# Mutating a minibinder against a bacterial universal stress protein

The target was a bacterial universal stress protein: MANFNKILFPIDFSRVSPVIVPWVRMMAEKFGAEIHLLFVARRMEHLSTVYVAQATLESFAAEFVKGSEAKIEEFANTHFKDMPACKTKVIMGDAAEEIIRYVESQKIDLVVMGTHGRKGLDRIMFGSVAERVIKSSPAPVLSINPYRLPKEEGGIGK

The starting minibinder was: DDDDEEEEEEEEEEEEEEEEEELLEELINMPRIFMDFLLKRLEKKGNPDHKRTREEYERAFEEFLKQLKNAPPEEYDKLFSEFIKEMLLLAKKN

The predicted pose of the binder on its target:
Amino acid sequence: MANFNKILFPIDFSRVSPVIVPWVRMMAEKFGAEIHLLFVARRMEHLSTVYVAQATLESFAAEFVKGSEAKIEEFANTHFKDMPACKTKVIMGDAAEEIIRYVESQKIDLVVMGTHGRKGLDRIMFGSVAERVIKSSPAPVLSINPYRLPKEEGGIGK
Amino acid sequence: DDDDEEEEEEEEEEEEEEEEEELLEELINMPRIFMDFLLKRLEKKGNPDHKRTREEYERAFEEFLKQLKNAPPEEYDKLFSEFIKEMLLLAKKN
Repeated sequence: MANFNKILFPIDFSRVSPVIVPWVRMMAEKFGAEIHLLFVARRMEHLSTVYVAQATLESFAAEFVKGSEAKIEEFANTHFKDMPACKTKVIMGDAAEEIIRYVESQKIDLVVMGTHGRKGLDRIMFGSVAERVIKSSPAPVLSINPYRLPKEEGGIGK
Repeated sequence: DDDDEEEEEEEEEEEEEEEEEELLEELINMPRIFMDFLLKRLEKKGNPDHKRTREEYERAFEEFLKQLKNAPPEEYDKLFSEFIKEMLLLAKKN
């Protein structure tokens, strides 16, 4: 029998991320799981150094990581302050690859994440990422379509 | 058969628009997080110029958005890099 002791919630700080929170909370409460919040930040190696010195890009990356760490901690305090165990992490890299790597290294039992819907042309950052994670994750993935949820339950579709 | 082909083309165009919007939104979110963090730090230090610095960042960010929306994707790295350089210069002055 599978048990969910560690739940991973990858977030992108979009307005969709809070819509997923009730599902993460429900699963964590039902199974007594610790919650892992993960933000995967885009790698800066894609940026051309022809226009900006390498040291300048490194300075930006350092400040961006600090800002992201502050923002994910603020998210945790807003939505999970009353939960017994909530961990936060910021990783630089490709979102799907780092999510899967995190599942393996931290022995995550369940991934809870949002998916992309077409209604209203609103998008979450994890549309293509969610597809890749679902196909490759070693742990089960609970996917939530935020556009299929009723508005009373925090959905953003109508 | 022609109806089926037309429907597939419309779905592909919608997916390409959604992918482009997702990329643009990602390119916007990174500078926004960076800017918010720096401006909050300036406010905590009690820097007397923090309101002017915020206005300068916001003006530069709006110009960056205009350039990004009007540019082809191969120019995104250039525009993003130039904006980051401007933001870091403003942060260094304060």

All structures and changes in binding described here were predicted by computation, and none was measured.

## Binder contacts around target R42, L47 and F60

Trial 1 introduced E26S+L27F, a predicted downgrade to binding. In the binder's first helix, E26 had formed a salt bridge with target R42, which L27 only grazed. The variant could not be placed on the target with confidence, so its contacts were unknown. Serine cannot supply the charge of a salt bridge, and phenylalanine needs more room than leucine, so either mutation may have been responsible. The starting design remained the running best.

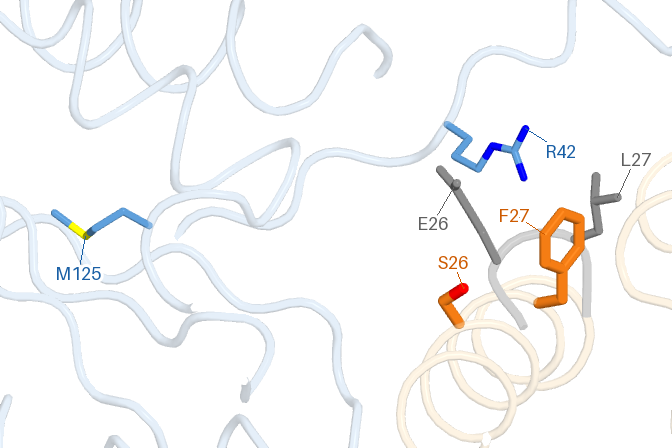
E26S+L27F near target R42 and M125, with old side chains in gray, new ones in orange and target residues in blue. In every panel, a dashed line is a polar contact in that particular model; the text follows the consensus of the predictions, so the two can differ.

According to the prediction for trial 2, E17A+D77N made the binder about as good at holding the target as before. Binder position 17 had no stable contact as either glutamate or alanine. In the third helix, N77 rested against target L47 as D77 had, and added a hydrogen bond to its backbone. The extra bond came with no net benefit, and neither mutation was kept.

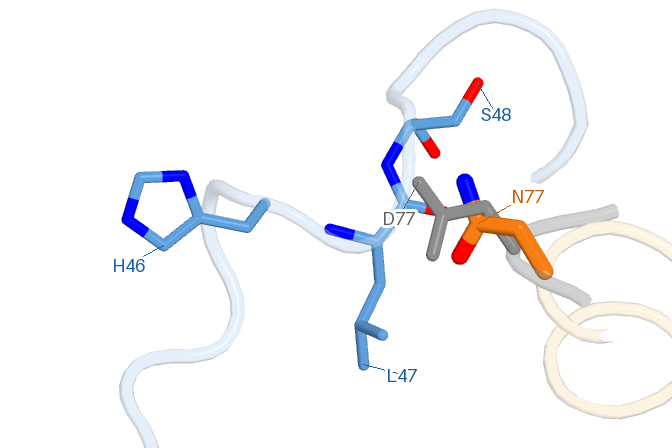
D77N beside target H46, L47 and S48.

Trial 3 tested I84A, and predicted affinity for the target worsened. Binder I84, in the third helix, had lain against the ring of target F60, whereas the alanine variant had no reliable bound arrangement. The single methyl group of alanine was probably too small to cover that hydrophobic surface. I84 was retained.

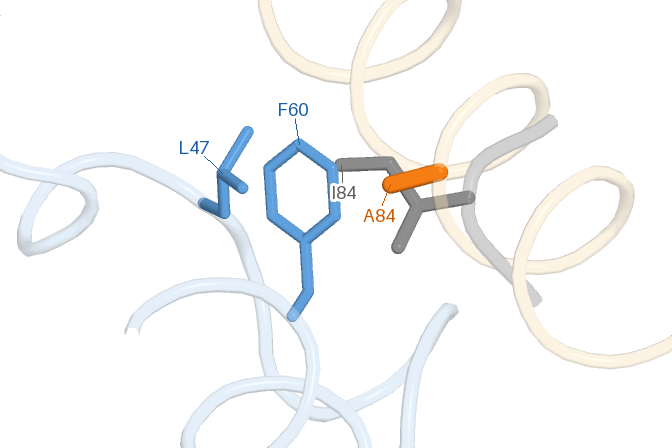
I84A with target L47 and F60.

## The first helix and the target loop around R123

In comparison to the running best, the binder carrying E25V in trial 4 showed essentially no change in predicted affinity. Binder E25 had no persistent partner on the target, and valine only brushed target M125. Elsewhere, binder M30 lost its contact with target R42. The added hydrophobic group apparently buried too little surface to matter, and it was not carried forward.

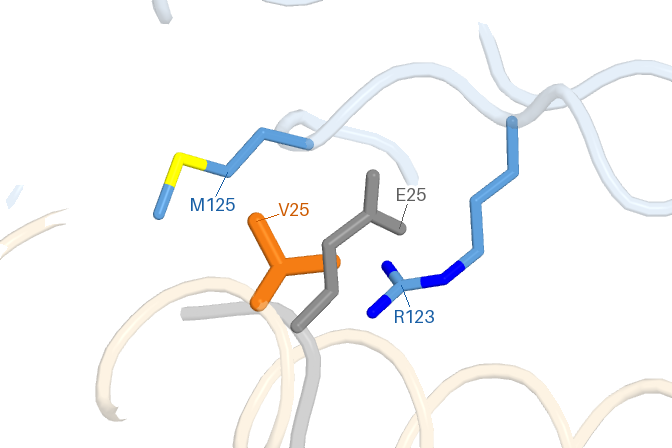
E25V near target R123 and M125.

In trial 5, the computed effect of E25S on binding was strongly favorable. Serine, like the glutamate it replaced, made no lasting contact with the target, and the differences lay elsewhere. Binder L23 now met target R42, binder D77 formed a hydrogen bond to target H46, and binder S81 settled against target Y51, while binder M30 again left R42.

These changes suggested a small shift in how both helices sat on the target, although the contacts did not show why serine would cause it. Removing the negative charge was not a sufficient explanation, because valine had removed it too. The E25S variant became the running best.

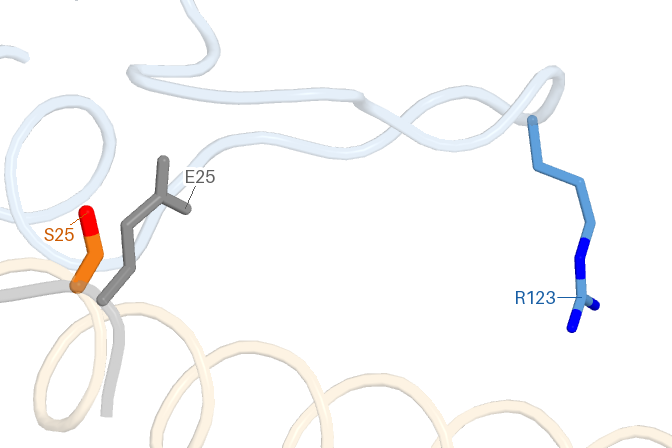
E25S with target R123.

Trial 6 combined E18Q+E22D+R41K+E63R, a large predicted downgrade to binding. Binder E22 had hydrogen-bonded to both the backbone and the side chain of target S128, and the shorter D22 lost the backbone bond. Binder position 18 moved from target G127 to H116, K41 preserved the salt bridge that R41 had made with target E63, and the binder's own position 63 stayed out of contact. The bond from binder D77 to target H46 and the contact of binder L88 with target S59 also disappeared. Reduced reach at position 22 was a plausible contributor, but no mutation was isolated, and all were discarded.

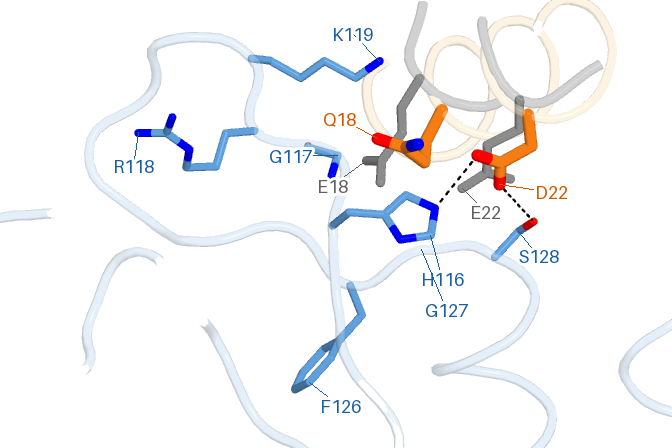
E18Q+E22D beside target H116, R118, G127 and S128.

By the prediction for trial 7, E11K+L27F made the binder much worse at holding the target. Binder E11 had formed a salt bridge with target R123, while L27 had no regular contact. No dependable complex emerged for the variant. Lysine would have put a positive charge near the arginine, turning attraction into repulsion. However, L27F had also been present in trial 1, so the bulky ring may have contributed to both losses. The running best was unchanged.

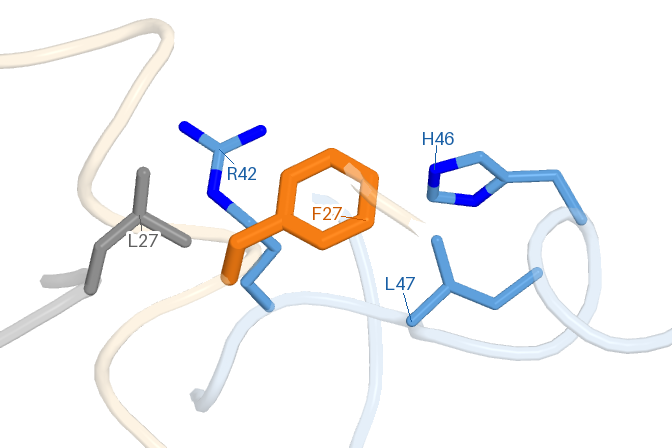
L27F overlaid on the earlier design's pose, with target R42, H46 and L47.

## The target surface from R42 to A70

Compared with the running best, the binder carrying F37H in trial 8 showed a loss of predicted affinity. Binder F37, in the first helix, had covered K66, G67 and A70 on a target helix. Histidine kept K66 and G67 but no longer reached A70, and a new contact between binder M30 and target F60 did not make up the difference. Glycine and alanine leave a shallow nonpolar patch, which probably suited phenylalanine better than the smaller, more polar ring. The variant was set aside.

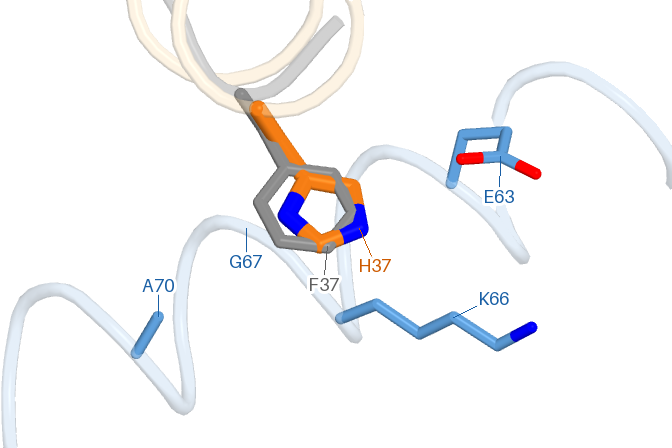
F37H against target E63, K66, G67 and A70.

In trial 9, the modelled effect of E6G+F37H+E74K+L88M on binding was favorable. Binder H37 again touched target K66 and G67 without A70, but this time also reached target E63. Binder M88 lay against target T56, S59 and F60, just as leucine had. Binder positions 6 and 74 made no stable contact before or after.

Because F37H alone had been unfavorable, the gain presumably depended on its companions. Flexible methionine may have fitted the same surface better, or removing glutamates may have helped a very acidic binder, but the contacts did not settle this. All four mutations entered the running best.

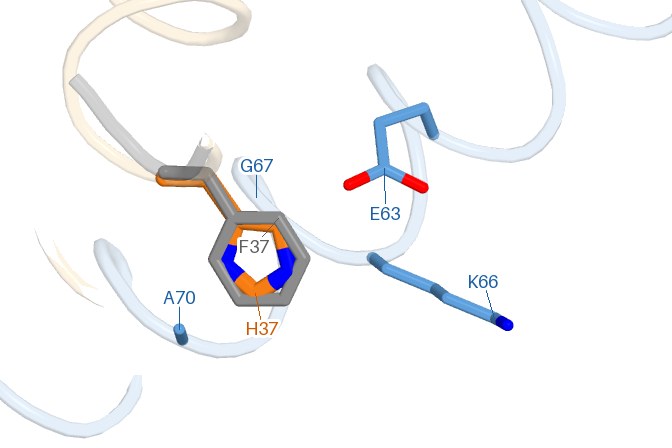
F37H in the combined variant, with target E63, K66, G67 and A70.

Trial 10 tested E17G+D77N, and computed affinity worsened. Binder D77 had been hydrogen-bonded to target H46 and in contact with L47 and Y51, of which N77 kept only L47. Glycine removed the faint contact of binder E17 with target R118, and binder E22 lost its packing against target S128.

D77N had been tolerated alongside E17A in trial 2. The aspartate now had more contacts to lose, but glycine also supports a helix much less well than alanine and may have loosened the middle of the first helix. The two effects could not be separated, and neither mutation was kept.

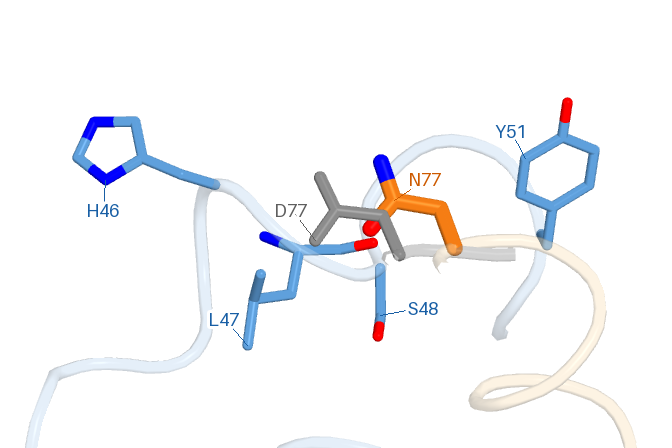
D77N with target H46, L47, S48 and Y51.

Trial 11 introduced E26D+M88V, a predicted upgrade to binding. Both binder side chains became shorter without changing partners: D26 kept the packing and salt bridge with target R42, and V88 still met target T56, S59 and F60. Binder M30 gained target F60, while binder I33 lost target F39 and binder E22 lost its packing against target S128, though not its hydrogen bonds. Shorter side chains of similar chemistry may have allowed a closer fit, but neither mutation could be credited alone. This variant became the running best.

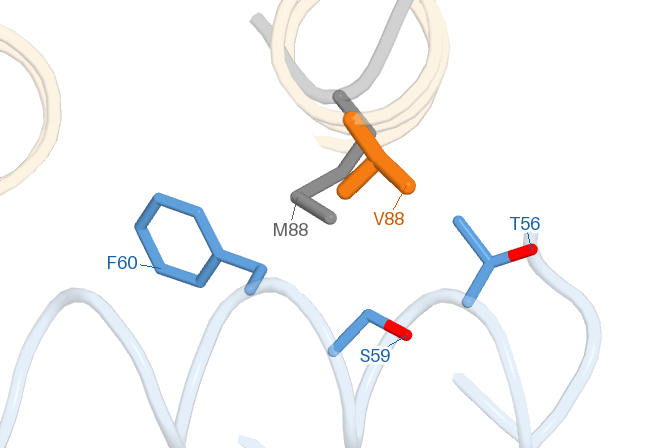
M88V against target T56, S59 and F60.

## The polar edges and the hydrophobic center

According to the prediction for trial 12, E14M+E22R+K78T+I84N made the binder far worse at holding the target. In the first helix, E14 had paired with target R123 and touched M125, and E22 had hydrogen-bonded to target S128. In the third, K78 had leaned on target Y51 and I84 on target F60. The variant's position on the target was too uncertain to assign new contacts.

The mutations removed acidic groups near an arginine-bearing target loop and put a polar amide at a hydrophobic position. The cost of I84A in trial 3 made I84N a likely contributor, though its share was unknown. The set was rejected.

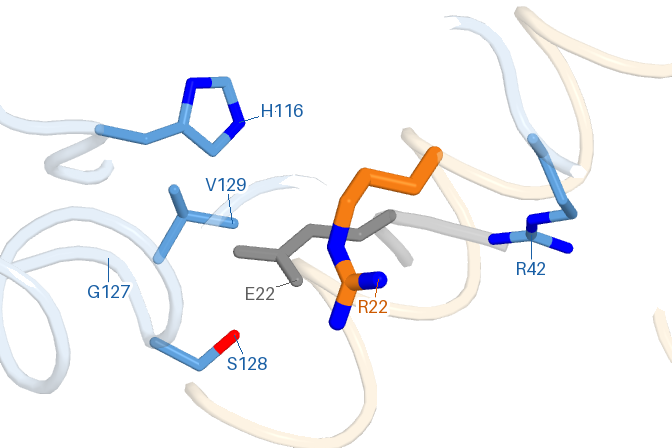
E22R with target R42, H116, G127, S128 and V129.

Relative to the running best, the binder carrying D36E in trial 13 showed about the same predicted affinity. Neither acidic side chain engaged the target consistently, which fitted the neutral result. Elsewhere, binder E14 lost contact with target M125, and binder E15 no longer sat close to the like charge of target E131, changes that may have been minor or offsetting. D36 was retained.

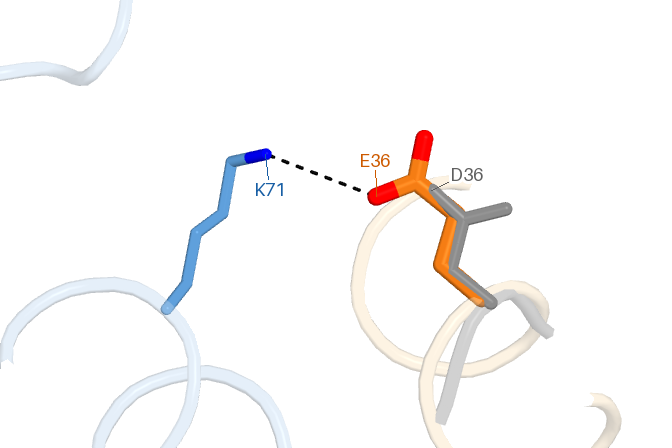
D36E near target K71.

In trial 14, the predicted effect of E10R+E19R+D77S+F80I on binding was strongly unfavorable. Binder F80 had spanned target M44, L47 and F60, whereas isoleucine reached only L47. Binder S77 hydrogen-bonded to the backbone of target H46 but lacked the packing of D77 against H46, L47 and Y51. Neither new arginine found a steady partner, and of the glutamates they replaced only E19 had grazed the target, at S128.

The binder also lost the salt bridge from E17 to target R118, the contact of L23 with target R42 and the bond from K85 to the backbone of target Y51. New contacts from binder L23, I33 and S81 to target H46, F39 and V52, respectively, did not compensate. Losing the broad ring at position 80 was a reasonable but unproven explanation, and none of the mutations was kept.

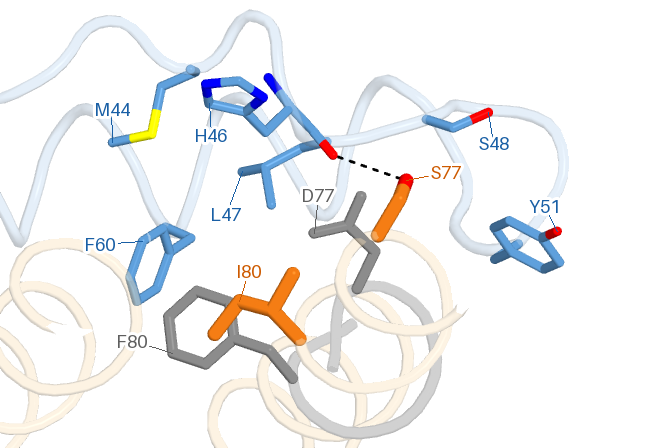
D77S+F80I with target M44, H46, L47, S48, Y51 and F60.

Trial 15 tested H37Y+D77Y, and predicted affinity was roughly maintained. Binder Y37 kept target K66 and G67 but lost the contact H37 had made with target E63. Binder Y77 held only target L47, giving up H46 and Y51, and the salt bridge from binder E17 to target R118 disappeared. Either these contacts were dispensable or the larger aromatic surfaces made up for them, so the bond to H46 did not appear essential. The running best stayed as it was.

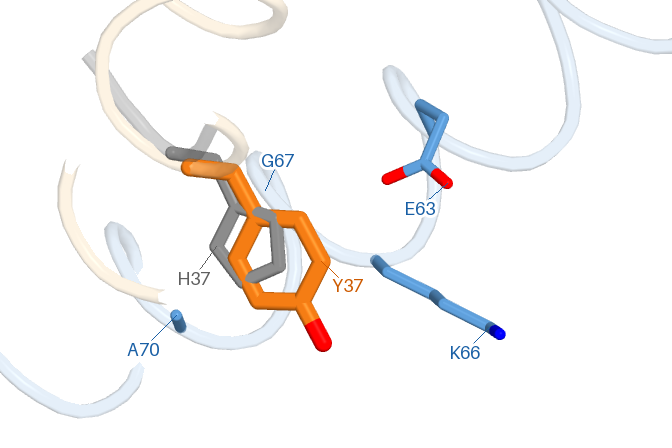
H37Y against target E63, K66, G67 and A70.

## The whole interface

The best design overall came from trial 11. It carried E6G+E25S+E26D+F37H+E74K+L88V relative to the start, was predicted to bind far better, and had a confidently modelled interface.

Its sequence was: DDDDEGEEEEEEEEEEEEEEEELLSDLINMPRIFMDHLLKRLEKKGNPDHKRTREEYERAFEEFLKQLKNAPPKEYDKLFSEFIKEMVLLAKKN

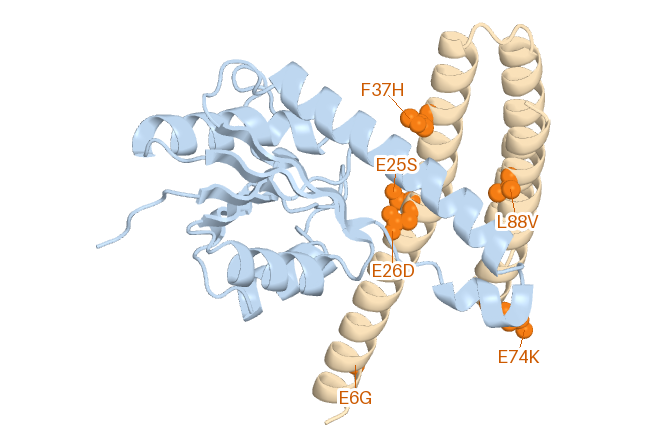
The final complex, with the target in pale blue, the binder in pale orange and the side chains that differ from the start as orange spheres.

The predictions favored a hydrophobic center around target F60, built from binder M30, F34, F80, I84, M87 and V88, with I33 extending it toward target F13 and F64. Position 84 needed more nonpolar bulk than alanine offered, and position 80 probably benefited from an aromatic ring. Leucine, methionine and valine all reached the same patch from position 88. At position 37, phenylalanine was preferred in the direct comparison, although histidine was carried along in a favorable combination.

Around that center, the favored designs placed acidic binder residues E14, E17 and D26 opposite target R123, R118 and R42, and basic R41 opposite target E63. They kept a glutamate at position 22 to reach the backbone of target S128, and D77, K78, S81 and K85 along target H46 to V52. Serine at binder position 25 gave the clearest predicted gain without a steady contact of its own. The predictions argued against shrinking the side chain at position 84 and, less certainly because the mutations came in groups, against phenylalanine at 27, glycine at 17, loss of the ring at 80, and removal or reversal of the negative charges at 11, 14, 22 and 26.